Nanobody swaps against a U2 snRNP B-like protein

Target, U2 small nuclear ribonucleoprotein B-like protein: MKGTYVERPKLPRSDEPKKKKKEKRMIPTNAVNAAGIPHSALAEQPPNNILFLTNLPPETTAPMVQVLFTQFSGFKEARLVPGRHDIAFVEFETEYQAGMAKDSLQGFKISPTNSIKITYAKK

Starting nanobody, numbered sequentially along its chain: QVQLQESGGGLVQPGGSLRLSCAASGSISSADGAGWYRQAPGKQREPVAISSRRYPTEYAEPVKGRFTISRDNAQNKVYLQMNSLKPEDTAVYYCWLLFISQREASWGQGTQVTVSS

Predicted structure:
Amino acid sequence: MKGTYVERPKLPRSDEPKKKKKEKRMIPTNAVNAAGIPHSALAEQPPNNILFLTNLPPETTAPMVQVLFTQFSGFKEARLVPGRHDIAFVEFETEYQAGMAKDSLQGFKISPTNSIKITYAKK
Amino acid sequence: QVQLQESGGGLVQPGGSLRLSCAASGSISSADGAGWYRQAPGKQREPVAISSRRYPTEYAEPVKGRFTISRDNAQNKVYLQMNSLKPEDTAVYYCWLLFISQREASWGQGTQVTVSS
Repeated sequence: MKGTYVERPKLPRSDEPKKKKKEKRMIPTNAVNAAGIPHSALAEQPPNNILFLTNLPPETTAPMVQVLFTQFSGFKEARLVPGRHDIAFVEFETEYQAGMAKDSLQGFKISPTNSIKITYAKK
Repeated sequence: QVQLQESGGGLVQPGGSLRLSCAASGSISSADGAGWYRQAPGKQREPVAISSRRYPTEYAEPVKGRFTISRDNAQNKVYLQMNSLKPEDTAVYYCWLLFISQREASWGQGTQVTVSS
């Protein structure tokens, strides 16, 4: 019996702009990682204590991001990337706290032309 | 949308003082943060003074002890008192307000401060 059953590697999660995971998640899973209701499951990263901010205007500075996020429990640090003024990272003590800030500030209009896009950082 | 307009800039000698004013078109009593930034020619905009409702006011190191941010909620104004001015304080100064519940920040158009003898 030589047939080698090639188990598909992971699955094609890349085609998940829709409520992916639903079918595989119908079964009770270890969804304690908040996989239950990802609002925009379209290519979002899983929860992380570090947030990734994009669409920042050129005048963005680390203190400005800091003032915005220090209003939320668990804020630790905001960092801009040298050479890139359009992105920043914001670290929290826990991923739950990061998620609360992400949901609260999603689309925050930091300038007349820019609304912040917030996602979880990869890692 | 709250609109902001700065005033009070101008030419001043080293050692002099200026008071910048930032007039808001609406109420600032709900603002969670207020600040002043500056941008010198050829440089990036940098924070000068940042006030927030929940945390101590922060000043950039070069201006500590010389500059003071304040606000008047009744008149919807934010101020920057600048004393002992130096040539390196020459810049366009911008005010901004942060409104978390309204999910926006507002910036002014800037006012020029030139410190030169």

All structures and binding outcomes here are computed predictions, not measurements.

1. The binder's CDR2 residues Arg54 and Tyr55 respectively graze target Gln71 and rest on Thr70. Should R54K/Y55I be avoided? Result: No, it boosts predicted binding, and this variant becomes the parent sequence, the best so far. Lys54 meets Thr70, while Ile55 covers Gln66, Val67 and Thr70. The pair may fit this helix better, but neither swap can be credited alone.

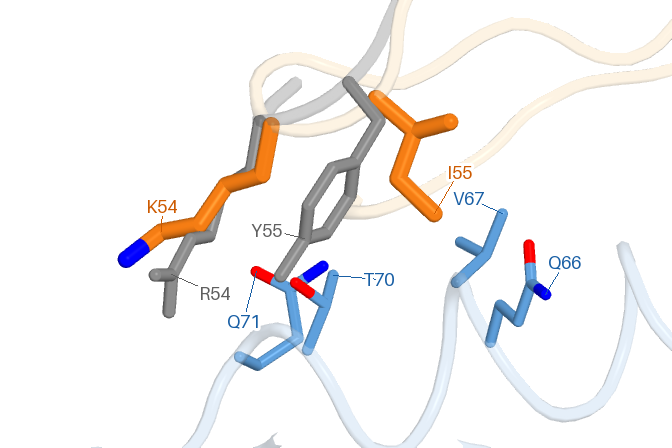
R54K/Y55I beside target Gln66, Val67, Thr70 and Gln71, with old side chains gray, new ones orange and target residues blue. The close-ups each come from a single predicted structure, whose polar contacts are dashed; the description keeps to bonds found in a majority of the models.

2. Binder Ile55 lies against target Gln66, Val67 and Thr70. Does I55R bind more tightly or loosely than the parent sequence? Result: Neither; predicted affinity is about equal, and Ile55 stays. Arginine keeps only Thr70, but new contacts from binder Pro47 to Pro63 and Trp96 to Val67 may compensate.

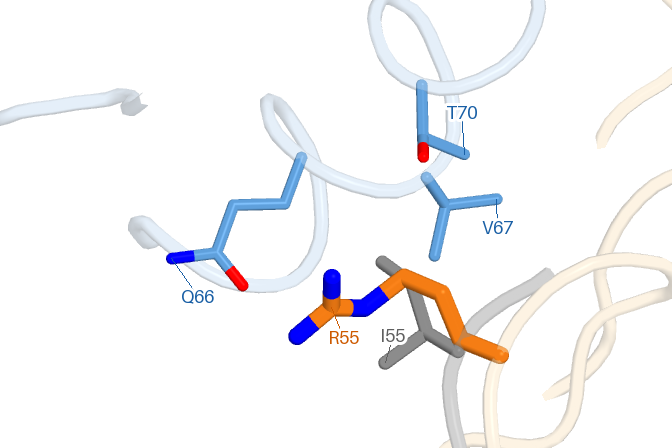
I55R beside target Gln66, Val67 and Thr70.

3. Binder Glu58, in CDR2, brushes target Pro63 and Gln66. What change in binding is expected from E58T? Result: None. Threonine makes no lasting contact, suggesting that glutamate contributes little here. The parent sequence stands.

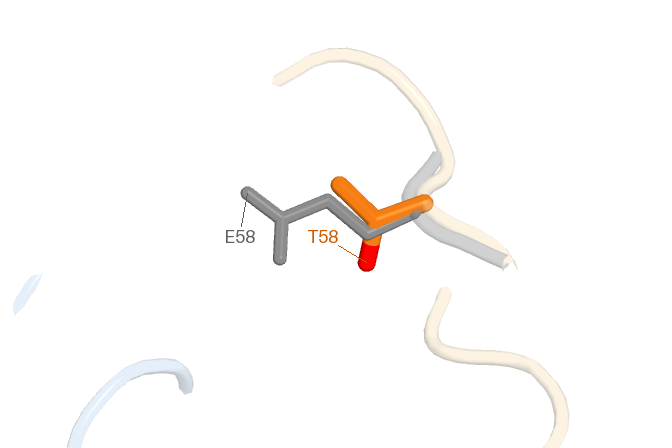
E58T, with no target residue near enough to draw.

4. Binder Lys54 rests on target Thr70. What does K54L do to predicted affinity? Result: It lowers it, so Lys54 stays. Leucine still meets Thr70, but framework contacts rearrange: binder Tyr37 loses its hydrogen bond to Thr61, while Arg45 gains one to the Pro58 backbone. The polar surroundings of Thr70 may suit lysine better.

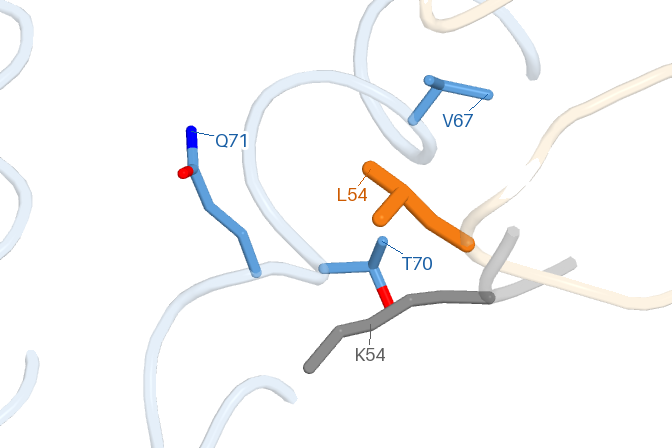
K54L beside target Val67, Thr70 and Gln71.

5. Binder Arg103, in CDR3, hydrogen-bonds to the backbone of target Ser104 and Gln106, and pairs backbone to backbone with Lys109. Is R103E an upgrade? Result: No, a predicted downgrade, and it is dropped. Glutamate keeps the pairing and touches Phe108 but loses the other bonds, probably because it cannot donate hydrogen bonds to backbone carbonyls.

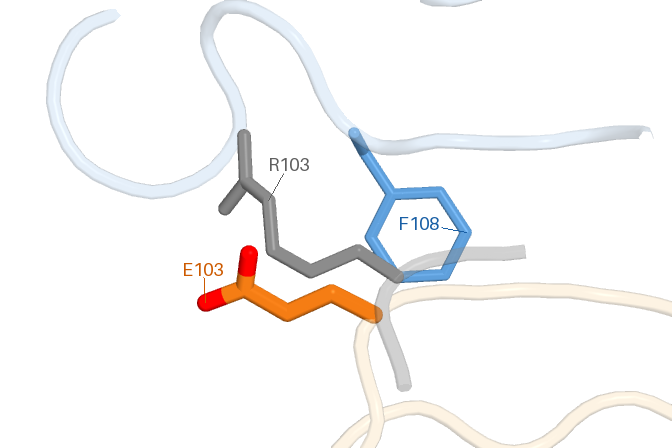
R103E beside target Phe108.

6. In CDR2, binder Ser52 touches target Val67, and Ile55 touches Gln66, Val67 and Thr70. Would S52V/I55V be worth keeping? Result: No, predicted binding declines steeply. The model cannot place this variant reliably, so no contacts explain the loss, and either swap could be responsible.

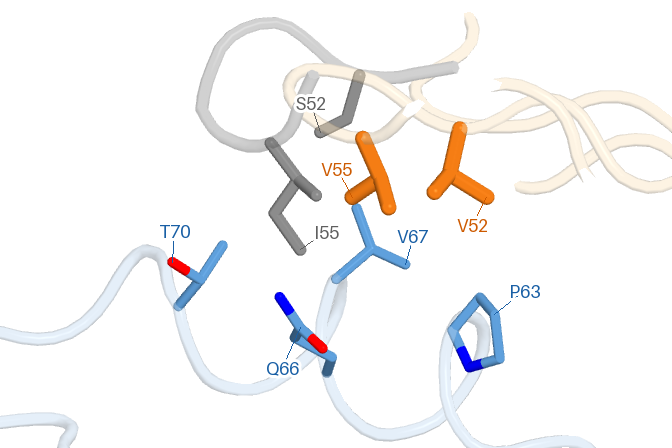
S52V/I55V beside target Pro63, Gln66, Val67 and Thr70.

7. Binder Ala105, in CDR3, pairs with the backbone of target Lys109 and nestles against Ile110. Should A105T be avoided? Result: Yes, predicted binding drops. Threonine hydrogen-bonds to the Lys109 backbone, but the backbone pairing and Ile110 contact disappear, and binder Ile50 and Ile55 lose contacts too. A larger side chain may unsettle the fit along this target strand.

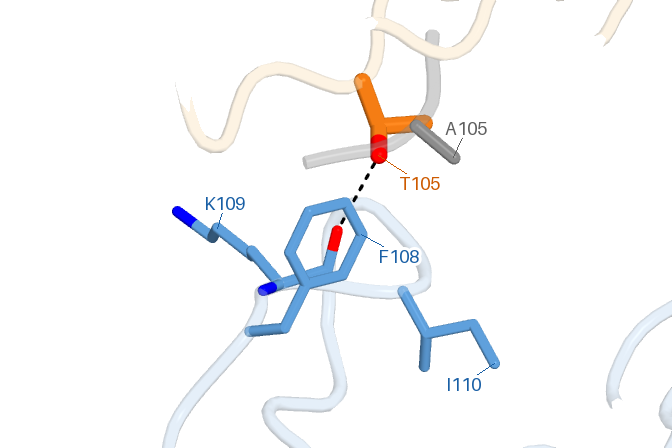
A105T beside target Phe108, Lys109 and Ile110.

8. Binder Glu104, in CDR3, leans on target Lys109. Is the E104D variant a tighter or looser binder than the parent sequence? Result: Far looser, by prediction, and it is discarded. No dependable pose emerges to show why, but keeping the negative charge is evidently not enough.

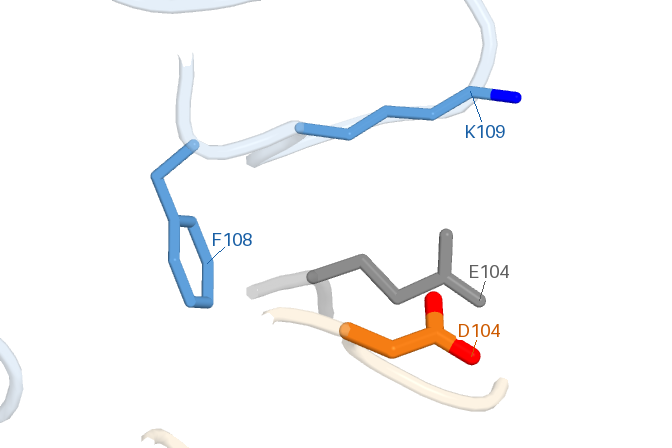
E104D beside target Phe108 and Lys109.

9. Binder Glu104 touches target Lys109, while Ala105 pairs with that residue's backbone and contacts Ile110. What is the predicted effect of E104W/A105D on binding? Result: Decline. The fall is large, the pose is uncertain, and the parent sequence stands. Aspartate may be unwelcome beside nonpolar Ile110, though the tryptophan could also be responsible.

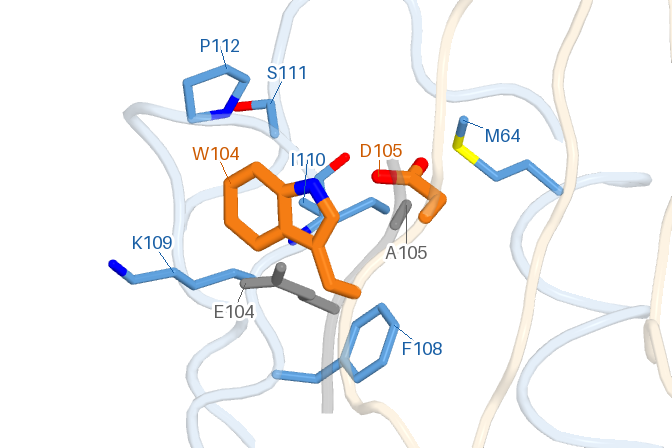
E104W/A105D beside target Met64 and the stretch from Phe108 to Pro112.

10. Binder Asp32, in CDR1, touches target Gln71, and Arg103 bonds to the backbone at Ser104, Gln106 and Lys109. What does D32N/R103K do to predicted affinity? Result: It raises it, giving a new parent sequence. Asn32 still meets Gln71. Lys103 gives up Ser104, keeps the other bonds and lies against Phe108. Binder Ile100 gains Leu105, while Glu104 eases off Lys109. Better nonpolar packing may help, but the swaps' separate effects are unknown.

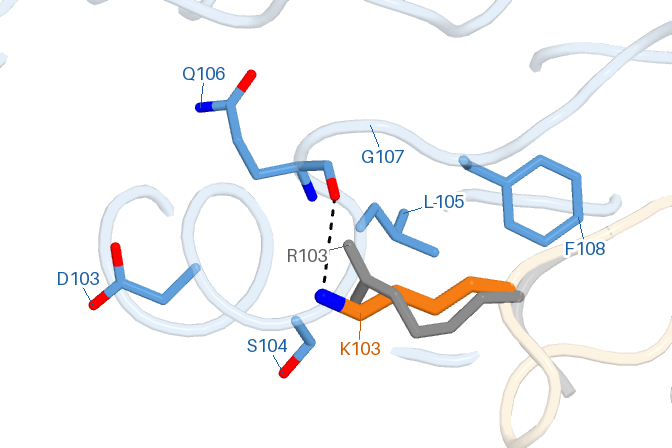
R103K beside the target stretch from Asp103 to Phe108.

11. Binder Ala105 sits against target Ile110 and pairs with the Lys109 backbone. Is A105I an upgrade? Result: No, a predicted downgrade, so alanine stays. Isoleucine keeps both interactions and adds Met64 and Phe108, yet binder Lys54 loses Gln71 and Ile55 loses Gln66. Extra bulk here may lever CDR2 away from the helix.

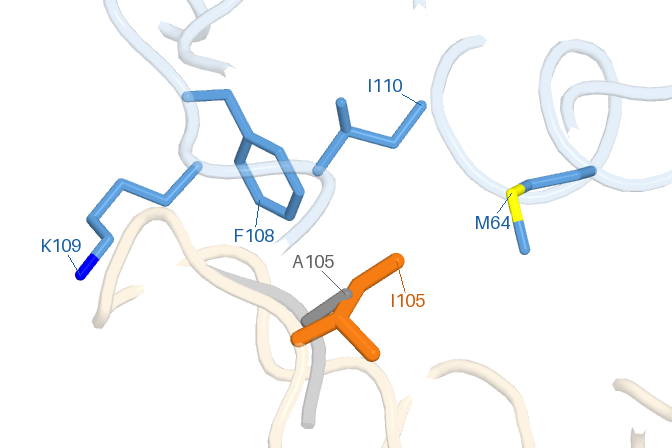
A105I beside target Met64, Phe108, Lys109 and Ile110.

12. Binder Ile55 contacts target Gln66 and Thr70, while Leu98, in CDR3, sits among Val67, Leu68 and Phe108. Would I55R/L98Y be worth adopting? Result: No, modelled binding declines. Arg55 only skims Thr70. Tyr98 hydrogen-bonds to the Val67 backbone but leaves Phe108, and binder Asn32, Ser52 and Lys54 lose helix contacts. Since I55R was neutral in an earlier parent sequence, the bulky tyrosine is the likelier cause.

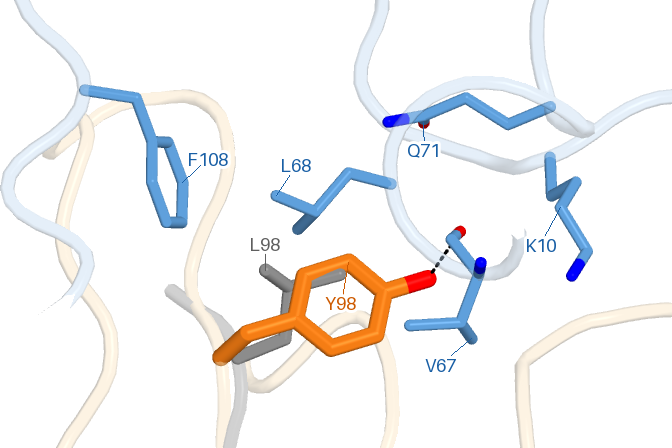
L98Y beside target Lys10, Val67, Leu68, Gln71 and Phe108.

13. Binder Glu104 now only grazes target Phe108 and Lys109, while Ala105 holds its Lys109 pairing and Ile110 contact. Should E104R/A105W be avoided? Result: Yes, predicted binding drops. Arg104 puts positive charge near Lys109. Trp105 adds Met64 and Phe108, but binder Ile55 loses Gln66 and Thr70, and Ile100 loses Leu105. Repulsion, crowding or both may be responsible.

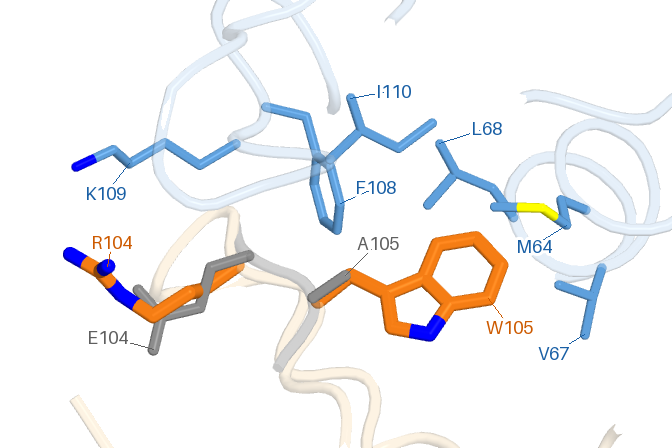
E104R/A105W beside target Met64, Val67, Leu68, Phe108, Lys109 and Ile110.

14. Binder Glu104 makes only faint contact with target Phe108 and Lys109. Does E104I bind more tightly or loosely than the parent sequence? Result: More tightly, by prediction, and it is carried forward. Isoleucine settles against Lys109, plausibly along the hydrocarbon part of its side chain. Its branched shape may also favor the extended backbone needed for strand pairing.

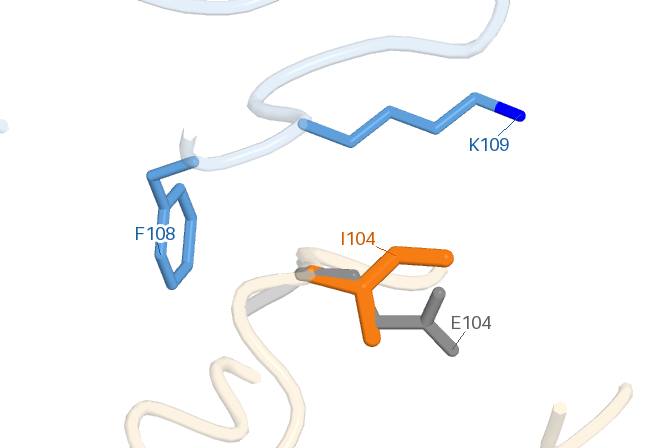
E104I beside target Phe108 and Lys109.

15. Binder Leu98 touches target Val67, Leu68 and Phe108. What is the predicted effect of L98T on binding? Result: Improvement. This variant becomes the parent sequence. Threonine keeps Leu68 and Phe108 while releasing Val67. The contacts alone do not explain the gain, though a smaller residue may let the surfaces settle together.

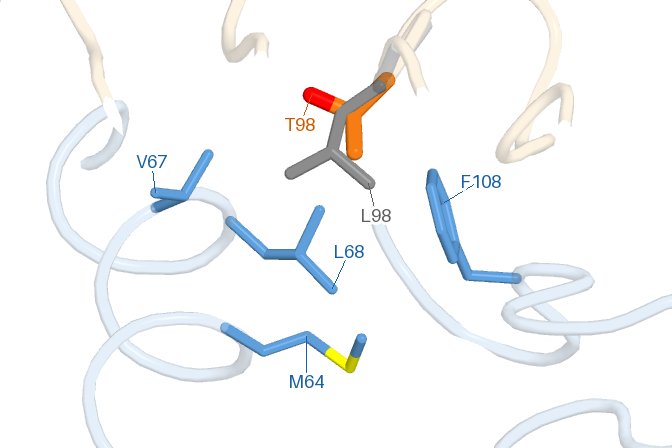
L98T beside target Met64, Val67, Leu68 and Phe108.

16. Binder Asn32 touches target Gln71, while Ala105 contacts Phe108 and Ile110 and pairs with Lys109. What does N32D/A105S do to predicted affinity? Result: It lowers it sharply, and neither swap is kept. The pose shifts, leaving Asp32 just brushing Val67 and Gln71. Ser105 and binder Thr98 lose Phe108, and Ile100 loses Phe72 and Leu105. Weakened nonpolar packing probably matters, but cannot be pinned on either swap.

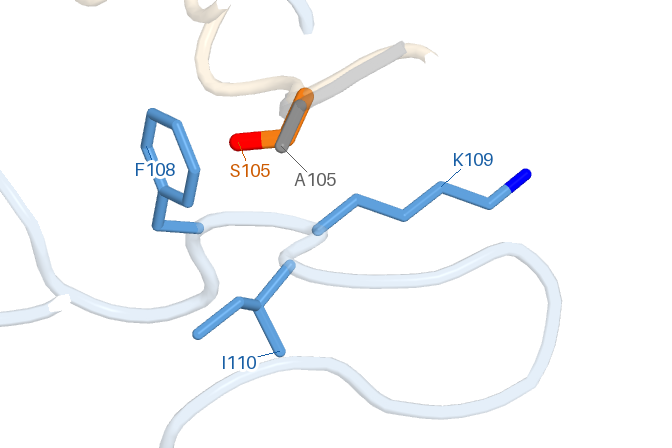
A105S beside target Phe108, Lys109 and Ile110.

17. Binder Asn32 rests on target Gln71, and Ile104 on Lys109. Is N32Y/I104M an upgrade? Result: No, a large predicted downgrade, and it is dropped. Tyr32 adds a Val67 contact and a hydrogen bond to Thr70, but Met104 only skims Phe108 and Lys109, and binder Ile100 trades Phe72 for Phe108. Either swap could be disturbing how CDR3 sits.

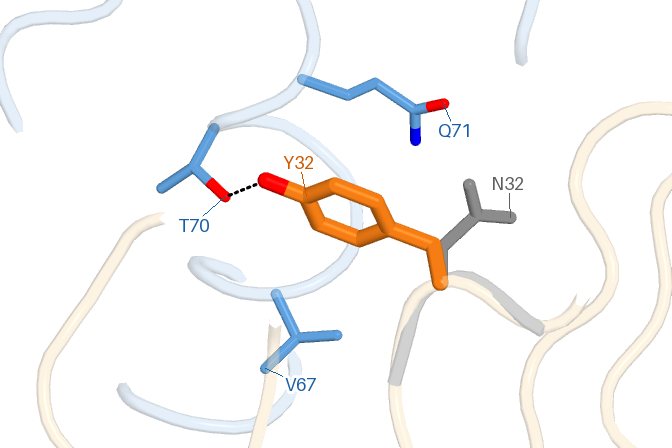
N32Y/I104M beside target Val67, Thr70 and Gln71.

The best design is variant 15, which carries D32N/R54K/Y55I/L98T/R103K/E104I. It has a confidently modelled interface and is predicted to bind far better than the start.

Its sequence: QVQLQESGGGLVQPGGSLRLSCAASGSISSANGAGWYRQAPGKQREPVAISSRKIPTEYAEPVKGRFTISRDNAQNKVYLQMNSLKPEDTAVYYCWLTFISQKIASWGQGTQVTVSS

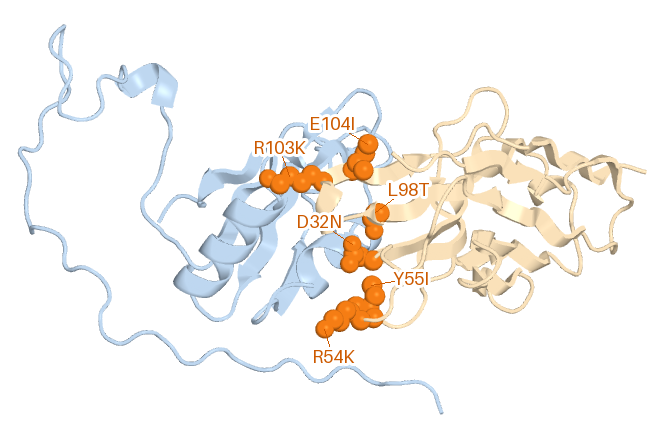
The final complex, with the target pale blue, the binder pale orange and side chains that differ from the start as orange spheres.

The predictions favor a binder whose CDR3 pairs with the target's backbone at Lys109 and covers the neighboring nonpolar patch. Binder position 103 suits a long, positive hydrogen-bond donor reaching the Gln106 backbone, position 104 suits isoleucine against Lys109, and position 105 does best as alanine beside Phe108 and Ile110. Compact Thr98 meets Leu68 and Phe108, while Ile100, never varied, spans Leu68, Gln71, Phe72 and Leu105.

Along the target helix, the favored design places Asn32 at Gln71, Ser52 at Val67, and Lys54 and Ile55 at Thr70. Binder positions 55 and 58 show some tolerance, and the unvaried Tyr37, Trp96 and Trp107 cover target Met64.

The predictions argue against glutamate at binder position 103, aspartate at 104, leucine at 54, larger residues at 105 and probably tyrosine at 98. Extra contacts at one position repeatedly come with losses elsewhere, so the fit that keeps both helix and strand engaged appears to matter most.